# Interface chemistry of a minibinder against pyridoxamine 5'-phosphate oxidase

The target is a Streptomyces pyridoxamine 5'-phosphate oxidase: MTAGRLAEMSGAEALWLLEGSARGRLVLLRRGEPVVRPAAHLDARHLVVRAPVQAASVPPAVTYQVDDLPGSAVPGWSITVMGPATEIAEPHEAAHCRRTLDGWVHGPHDTLLRITP

The starting design is a 66-residue minibinder: SDISEIISIIAEVIKLTFKDIFSSSNDENSEETEELIDQAIEKFKSFEKITFNDGKFYLKFGIRIV

Predicted starting complex, target first:
Amino acid sequence: MTAGRLAEMSGAEALWLLEGSARGRLVLLRRGEPVVRPAAHLDARHLVVRAPVQAASVPPAVTYQVDDLPGSAVPGWSITVMGPATEIAEPHEAAHCRRTLDGWVHGPHDTLLRITP
Amino acid sequence: SDISEIISIIAEVIKLTFKDIFSSSNDENSEETEELIDQAIEKFKSFEKITFNDGKFYLKFGIRIV
Repeated sequence: MTAGRLAEMSGAEALWLLEGSARGRLVLLRRGEPVVRPAAHLDARHLVVRAPVQAASVPPAVTYQVDDLPGSAVPGWSITVMGPATEIAEPHEAAHCRRTLDGWVHGPHDTLLRITP
Repeated sequence: SDISEIISIIAEVIKLTFKDIFSSSNDENSEETEELIDQAIEKFKSFEKITFNDGKFYLKFGIRIV
């Protein structure tokens, strides 16, 4: 029976799992309601997120979620990062981040965010 | 307060995330799924490693489903 079996993860484990993954969900508030967008990330220590959102619509703090939901027979995990977000707009840094985040399918908008203390 | 509002927002995000994670059950809103959502929110509300820097907060909250 797996109901009621959640264990809090250490910060070091969360960092390690973020580094070992590449995709998640960016969550923004719109008129008080959560709006969820597919996203890709790198650099778990200084989290960089690429998402199909308009830069002007990004609030000062955002939420980024990563999870690995294996089949029902294998335990999973979920990591939520929330904090200040700034756009990465400097051309050389932005180009580097986009080259590193390959394989991601883009929408009509393409914004790079840094989420860090 | 701003902190209370932020906690409420994250609680809604946790709810949405866990409903999506457990959608493979026979019922998205099954009692088991709702219990796990409640536990996740409880663990988040007791999470003490929220960092404040220049009036801005940061958190990195992780849970394992065992």

The site consists largely of target strands. The binder's second strand forms backbone hydrogen bonds with target Arg5, Ala7 and Met9 on one side and with target Gly76, Ser78, Thr80 and Met82 on the other. Its first helix lies across target Val27, Leu29 and Gln65, while its second helix covers target Leu6.

All structures and outcomes here are computed, and none is measured by experiment. Each variant is built on and compared with the baseline, the best design so far, and edits always refer to the binder.

## The pairing strand and neighbouring helices

The binder is first changed by p.Phe57Ile, and the predicted consequence is impaired binding. Binder Phe57, in the second strand, rests against target Met82, whereas the variant cannot be placed reliably on the target. The broad aromatic ring may suit methionine better than a short, branched chain does.

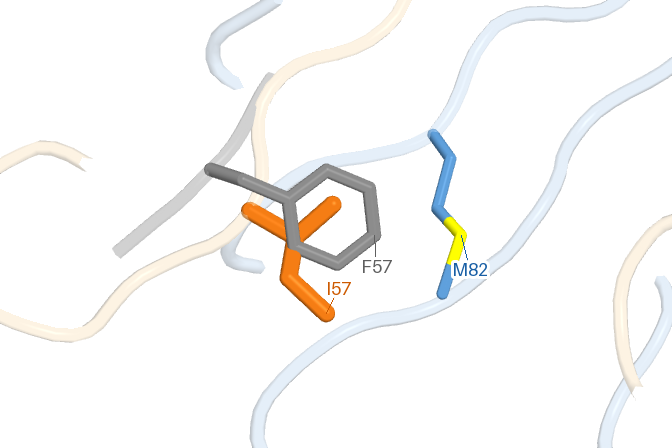
The p.Phe57Ile edit beside target Met82, with the old side chain gray, the new one orange and the target's residues blue. In every panel, a dashed line is a polar contact in that particular model; some don't hold up in repeat predictions, and the text doesn't count them.

Put simply, p.Leu36Arg with p.Lys60Arg is expected to make the binder stick less tightly. Binder Leu36, in the second helix, touches target Gly4 and Leu6, and binder Lys60, in the strand, meets target Ala14 and Val81. These nonpolar partners may accommodate guanidinium groups poorly, but the variant's placement is uncertain and neither edit can be blamed alone.

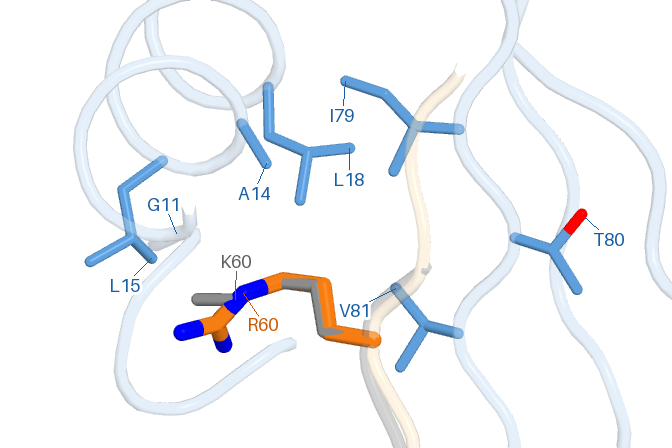
The p.Lys60Arg edit among target Ala14, Leu15, Leu18 and Val81.

Following p.Tyr58Ile, the target is predicted to be bound worse than by the baseline. Binder Tyr58 spreads from the strand across target Val81, Ile115, Thr116 and Pro117. Isoleucine probably cannot span this patch, although there is no dependable model of its contacts.

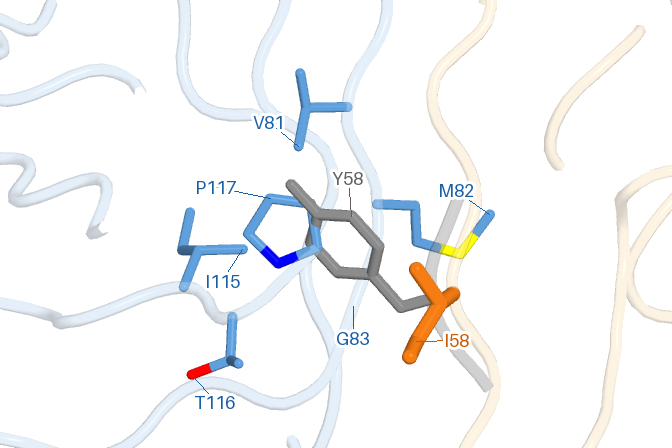
The p.Tyr58Ile edit with target Val81, Ile115, Thr116 and Pro117.

The edit p.Leu59Trp is likely a large setback for modelled binding. Binder Leu59 pairs its backbone with target Met82 and also lies against that residue. With tryptophan no convincing complex emerges, which suggests that the indole is too bulky for the strands to pair here.

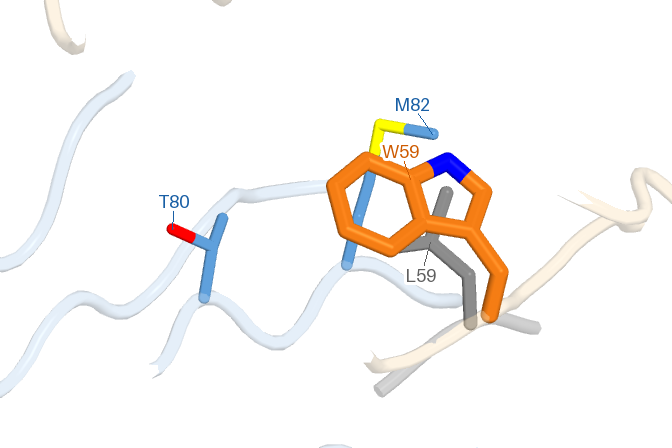
The p.Leu59Trp edit next to target Thr80 and Met82.

When the binder is changed by p.Arg64Phe, predicted binding weakens. Binder Arg64, late in the strand, makes a backbone hydrogen bond to target Ala7 and a salt bridge to target Glu13. Phenylalanine has no charge to offer the glutamate, which may be why the variant finds no clear position on the target.

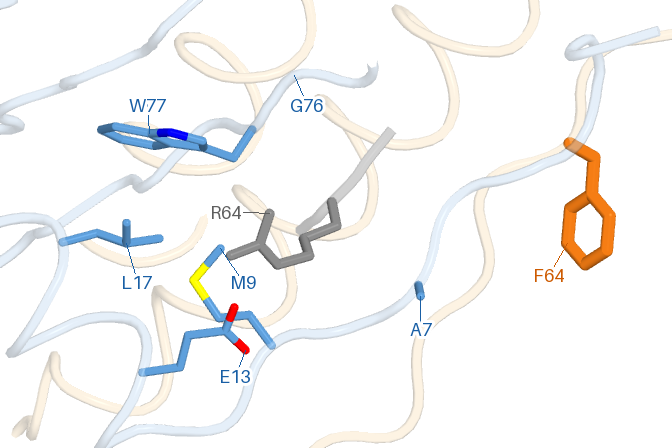
The p.Arg64Phe variant laid onto the earlier design's pose, near target Ala7 and Glu13.

In short, p.Phe61Tyr loosens the binder's predicted hold. Binder Phe61 leans on target Glu8 while its backbone pairs with target Thr80. The added hydroxyl might be buried without a partner, but the resulting complex is too uncertain to tell.

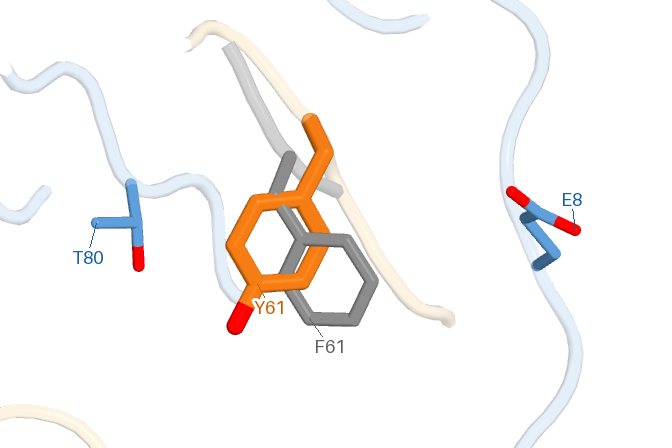
The p.Phe61Tyr edit with target Glu8 and Thr80.

After p.Arg64Leu, the target is expected to be bound far worse than by the baseline. Like phenylalanine, leucine cannot form the salt bridge to target Glu13, and no reliable arrangement results. Hydrophobic bulk appears to be a poor substitute for charge here.

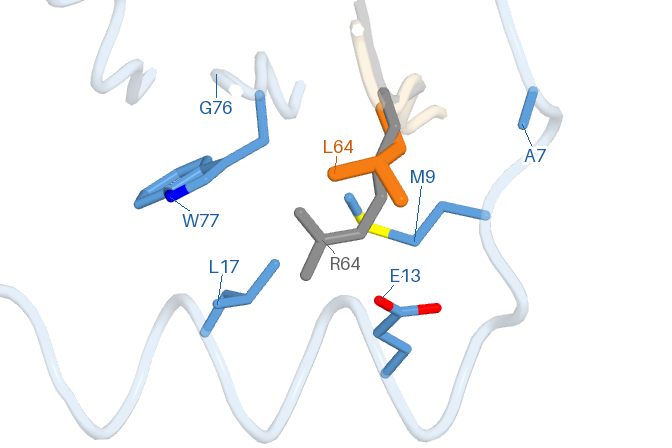
The p.Arg64Leu edit near target Ala7, Glu13 and Trp77.

For predicted binding, p.Ile9Val is likely a wash. Binder Ile9, in the first helix, contacts target Leu29, and valine preserves that contact despite having one carbon fewer. The baseline keeps isoleucine.

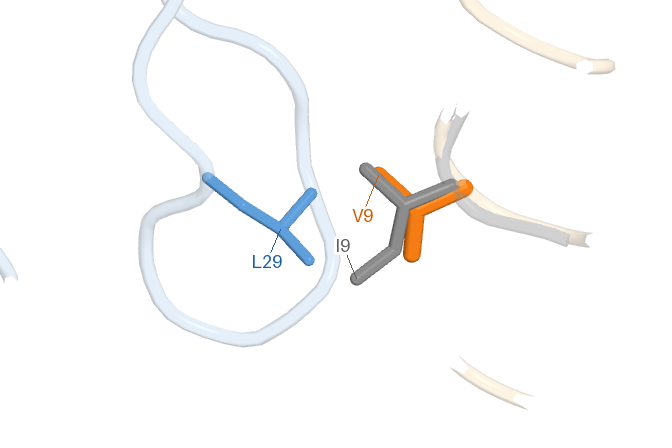
The p.Ile9Val edit beside target Leu29.

The binder is next changed by p.Arg64Asn, and a large impairment of computed binding follows. Asparagine is polar but short and neutral, and the variant has no trustworthy placement. Every replacement tried here gives up the salt bridge to target Glu13, a plausible common cause, though it does not explain why phenylalanine costs less.

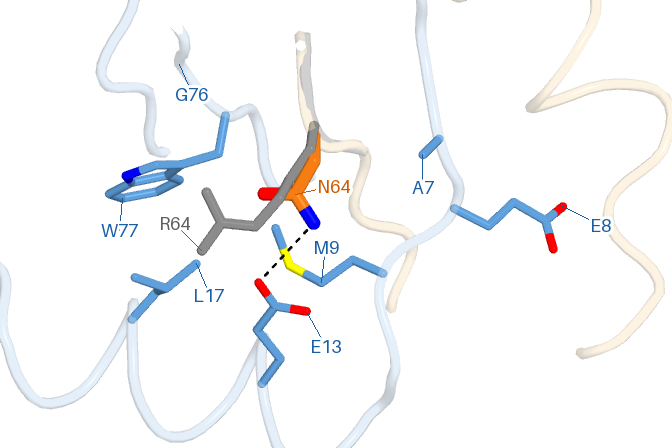
The p.Arg64Asn edit near target Ala7, Met9 and Glu13.

Put simply, p.Leu59Val is predicted to make the binder stick more tightly, and this variant becomes the baseline. Valine retains the backbone bond to target Met82 but gives up leucine's packing against it. Elsewhere, binder Val13 gains contact with target Thr63 and binder Phe18 with target Leu69, while binder Phe61 leaves target Glu8. Together with the tryptophan result, this suggests that the position suits a compact, beta-branched residue, a type that generally favors strands.

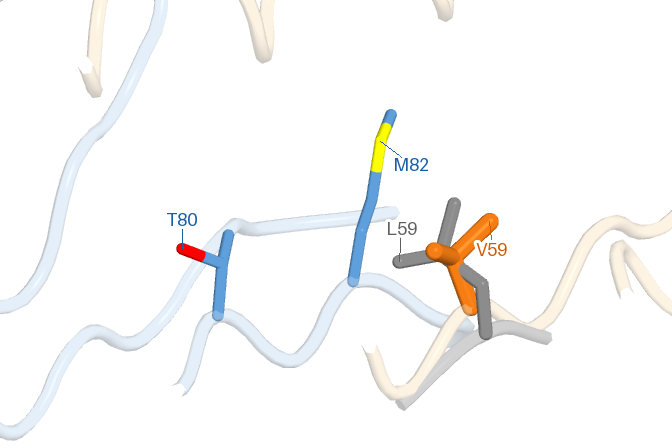
The p.Leu59Val edit next to target Thr80 and Met82.

## The helical face and the strand's glycine segment

Following p.Glu12Lys, the target is expected to be bound better than by the baseline, and the edit is carried forward. Binder Glu12, in the first helix, rests on target Pro34, whereas lysine donates a hydrogen bond to the backbone of target Gly32. Its long, flexible side chain seems well suited to reaching that loop. The gain comes despite the loss of the salt bridge between binder Asp20 and target Arg25.

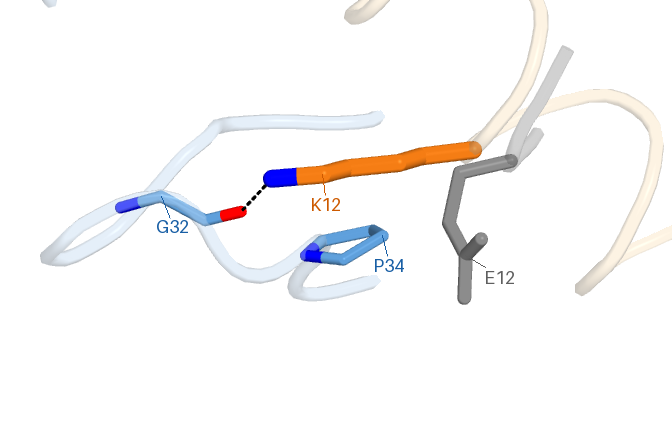
The p.Glu12Lys edit with target Gly32 and Pro34.

The pairing of p.Gln39Ile with p.Ile63Met is likely a major setback for predicted affinity. Binder residue 39, in the second helix, still touches target Leu6, and strand residue 63 keeps its backbone bond to target Ser78. Binder Phe57 gains contact with target Met82, but binder Thr17 and Phe18 lose their packing against target Arg25 and Ser78, respectively. The first helix may be displaced, although the two edits' effects cannot be separated.

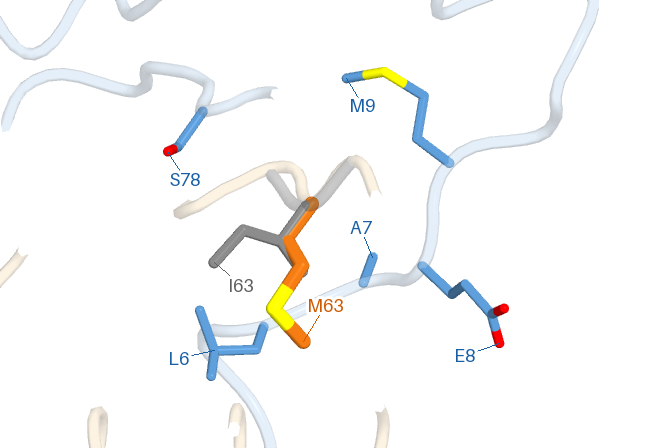
The p.Ile63Met edit among target Leu6, Ala7 and Ser78.

Changing the binder by p.Gly62Ala sharply impairs modelled binding. Alanine keeps the glycine's backbone bond to target Met9 and adds packing against target Met9 and Ile79. Binder Asn53 also gains a hydrogen bond to the backbone of target Pro117, and binder Ile65 gains packing against target Gly76. Added contacts need not be favorable, and the methyl group may crowd a place where the strands approach closely.

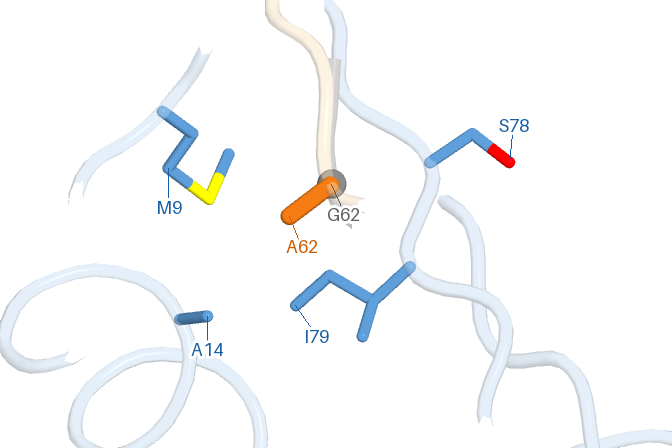
The p.Gly62Ala edit beside target Met9 and Ile79.

In plain terms, p.Val13Pro is predicted to make the binder stick far less tightly. Binder Val13 sits on target Val27 and Thr63, while proline has no lasting target contact. Binder Ile9, Lys12 and Thr17 also lose their contacts with target Met82, Gly32 and Arg25, respectively. Proline lacks the amide hydrogen that a helix uses, so distortion of the first helix is a reasonable inference.

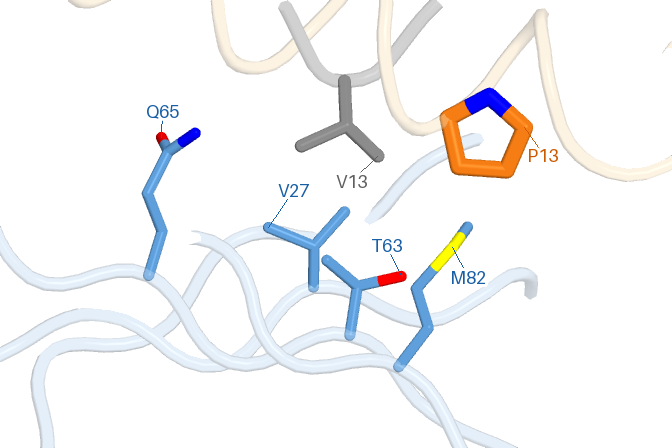
The p.Val13Pro edit with target Val27, Thr63, Gln65 and Met82.

With p.Phe18Ile, the target is expected to be bound much worse than by the baseline. Binder Phe18 extends from the first helix to target Ser78, and without it no well-defined complex is obtained. Isoleucine may lack the ring's reach and flat surface.

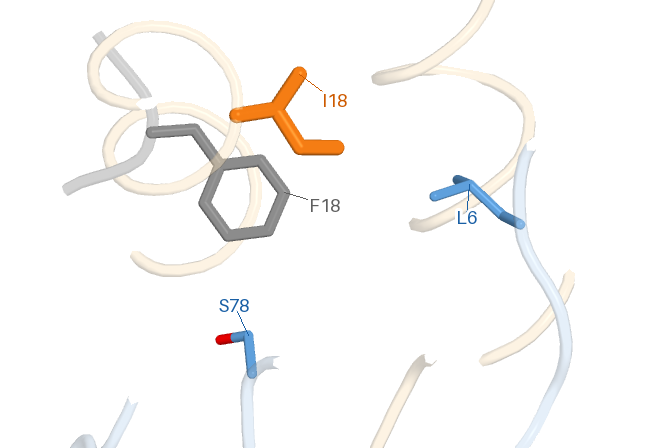
The p.Phe18Ile edit near target Leu6 and Ser78.

## The connecting loop and the surface around target Leu69

The edit p.Glu28Tyr is likely an improvement in computed binding, and it joins the baseline. Neither residue at this binder loop position touches the target consistently. Binder Leu16 gains contact with target Val36, but the contacts do not explain how the edit helps.

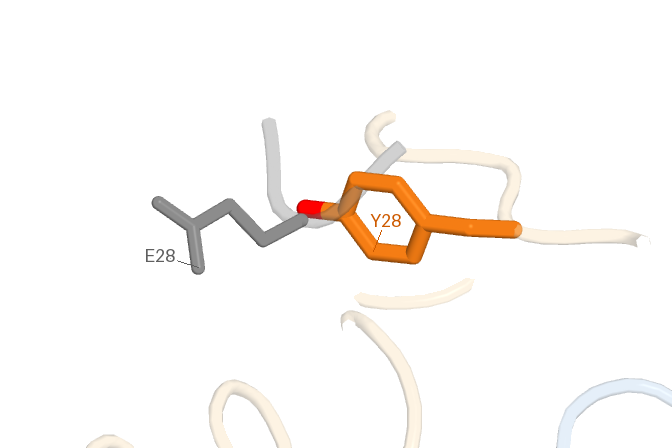
The p.Glu28Tyr edit, with the old binder laid onto the new pose and no target residue close enough to draw.

The binder is changed by p.Thr17Val and p.Ile65Leu, and predicted binding is enhanced, so both are retained. In the first helix, valine gives up threonine's hydrogen bond to target Gln65 but still lies against target Arg25 and Gln65. At the strand's end, leucine keeps the backbone bond to target Gly76 and the contacts with target Leu6 and Leu69, exchanging target Val74 for packing against target Pro70 and Gly76. Binder Gln39 gains a hydrogen bond to the backbone of target Leu6, while binder Phe22 leaves target Ser72. A better nonpolar fit is plausible, though neither edit is tested alone.

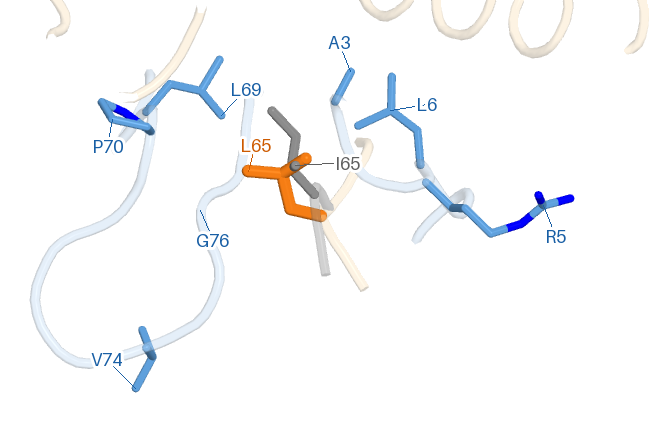
The p.Ile65Leu edit among target Leu6, Leu69, Pro70, Val74 and Gly76.

Put simply, p.Ile9Val with p.Ile21Leu greatly loosens the predicted hold. Within the first helix, residue 9 keeps target Leu29 but loses target Met82, and residue 21 keeps target Asp67 and Leu69 but loses target Arg25. Binder Ile6, Leu16 and Val17 also part from target Met82, Val36 and Arg25, respectively, suggesting a less well seated helix. Although p.Ile9Val is neutral in the starting design, Ile9 there lacks the contact with target Met82, so p.Ile21Leu cannot take sole blame.

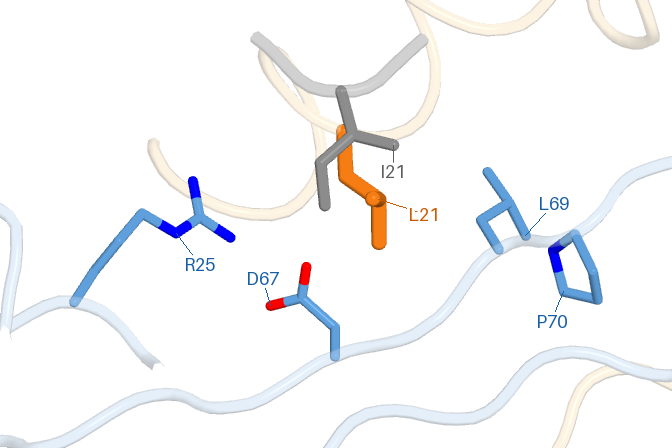
The p.Ile21Leu edit beside target Arg25, Asp67 and Leu69.

## The interface as a whole

The best design carries p.Glu12Lys, p.Thr17Val, p.Glu28Tyr, p.Leu59Val and p.Ile65Leu. It is predicted to bind far better than the starting design, through a confidently modelled interface.

Its sequence is: SDISEIISIIAKVIKLVFKDIFSSSNDYNSEETEELIDQAIEKFKSFEKITFNDGKFYVKFGIRLV

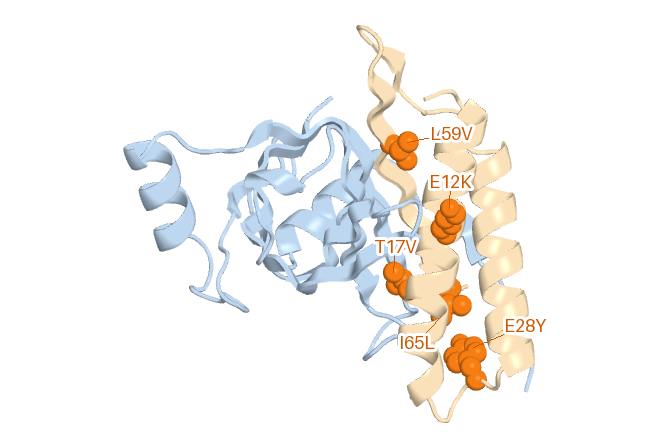
The whole final complex, with the target pale blue, the binder pale orange and side chains that differ from the start as orange spheres.

For this target, the predictions favor a binder strand that pairs with target backbone on both sides. Along it they prefer aromatic Phe57, Tyr58 and Phe61, compact Val59, Gly62 with no side chain to accommodate, and positively charged Arg64 opposite target Glu13. They also favor an intact first helix whose hydrophobic Ile9, Val13, Phe18 and Ile21 cover the adjacent surface, with lysine at position 12, while binder Leu36 and Gln39 cover target Leu6. Binder Val17 and Leu65 are supported only as a pair, and Tyr28 without a clear structural reason.

In the binder, the predictions disfavor added bulk at positions 59 and 62, a hydroxyl on Phe61, a neutral residue at 64, proline at 13, and isoleucine in place of the rings at 18, 57 and 58.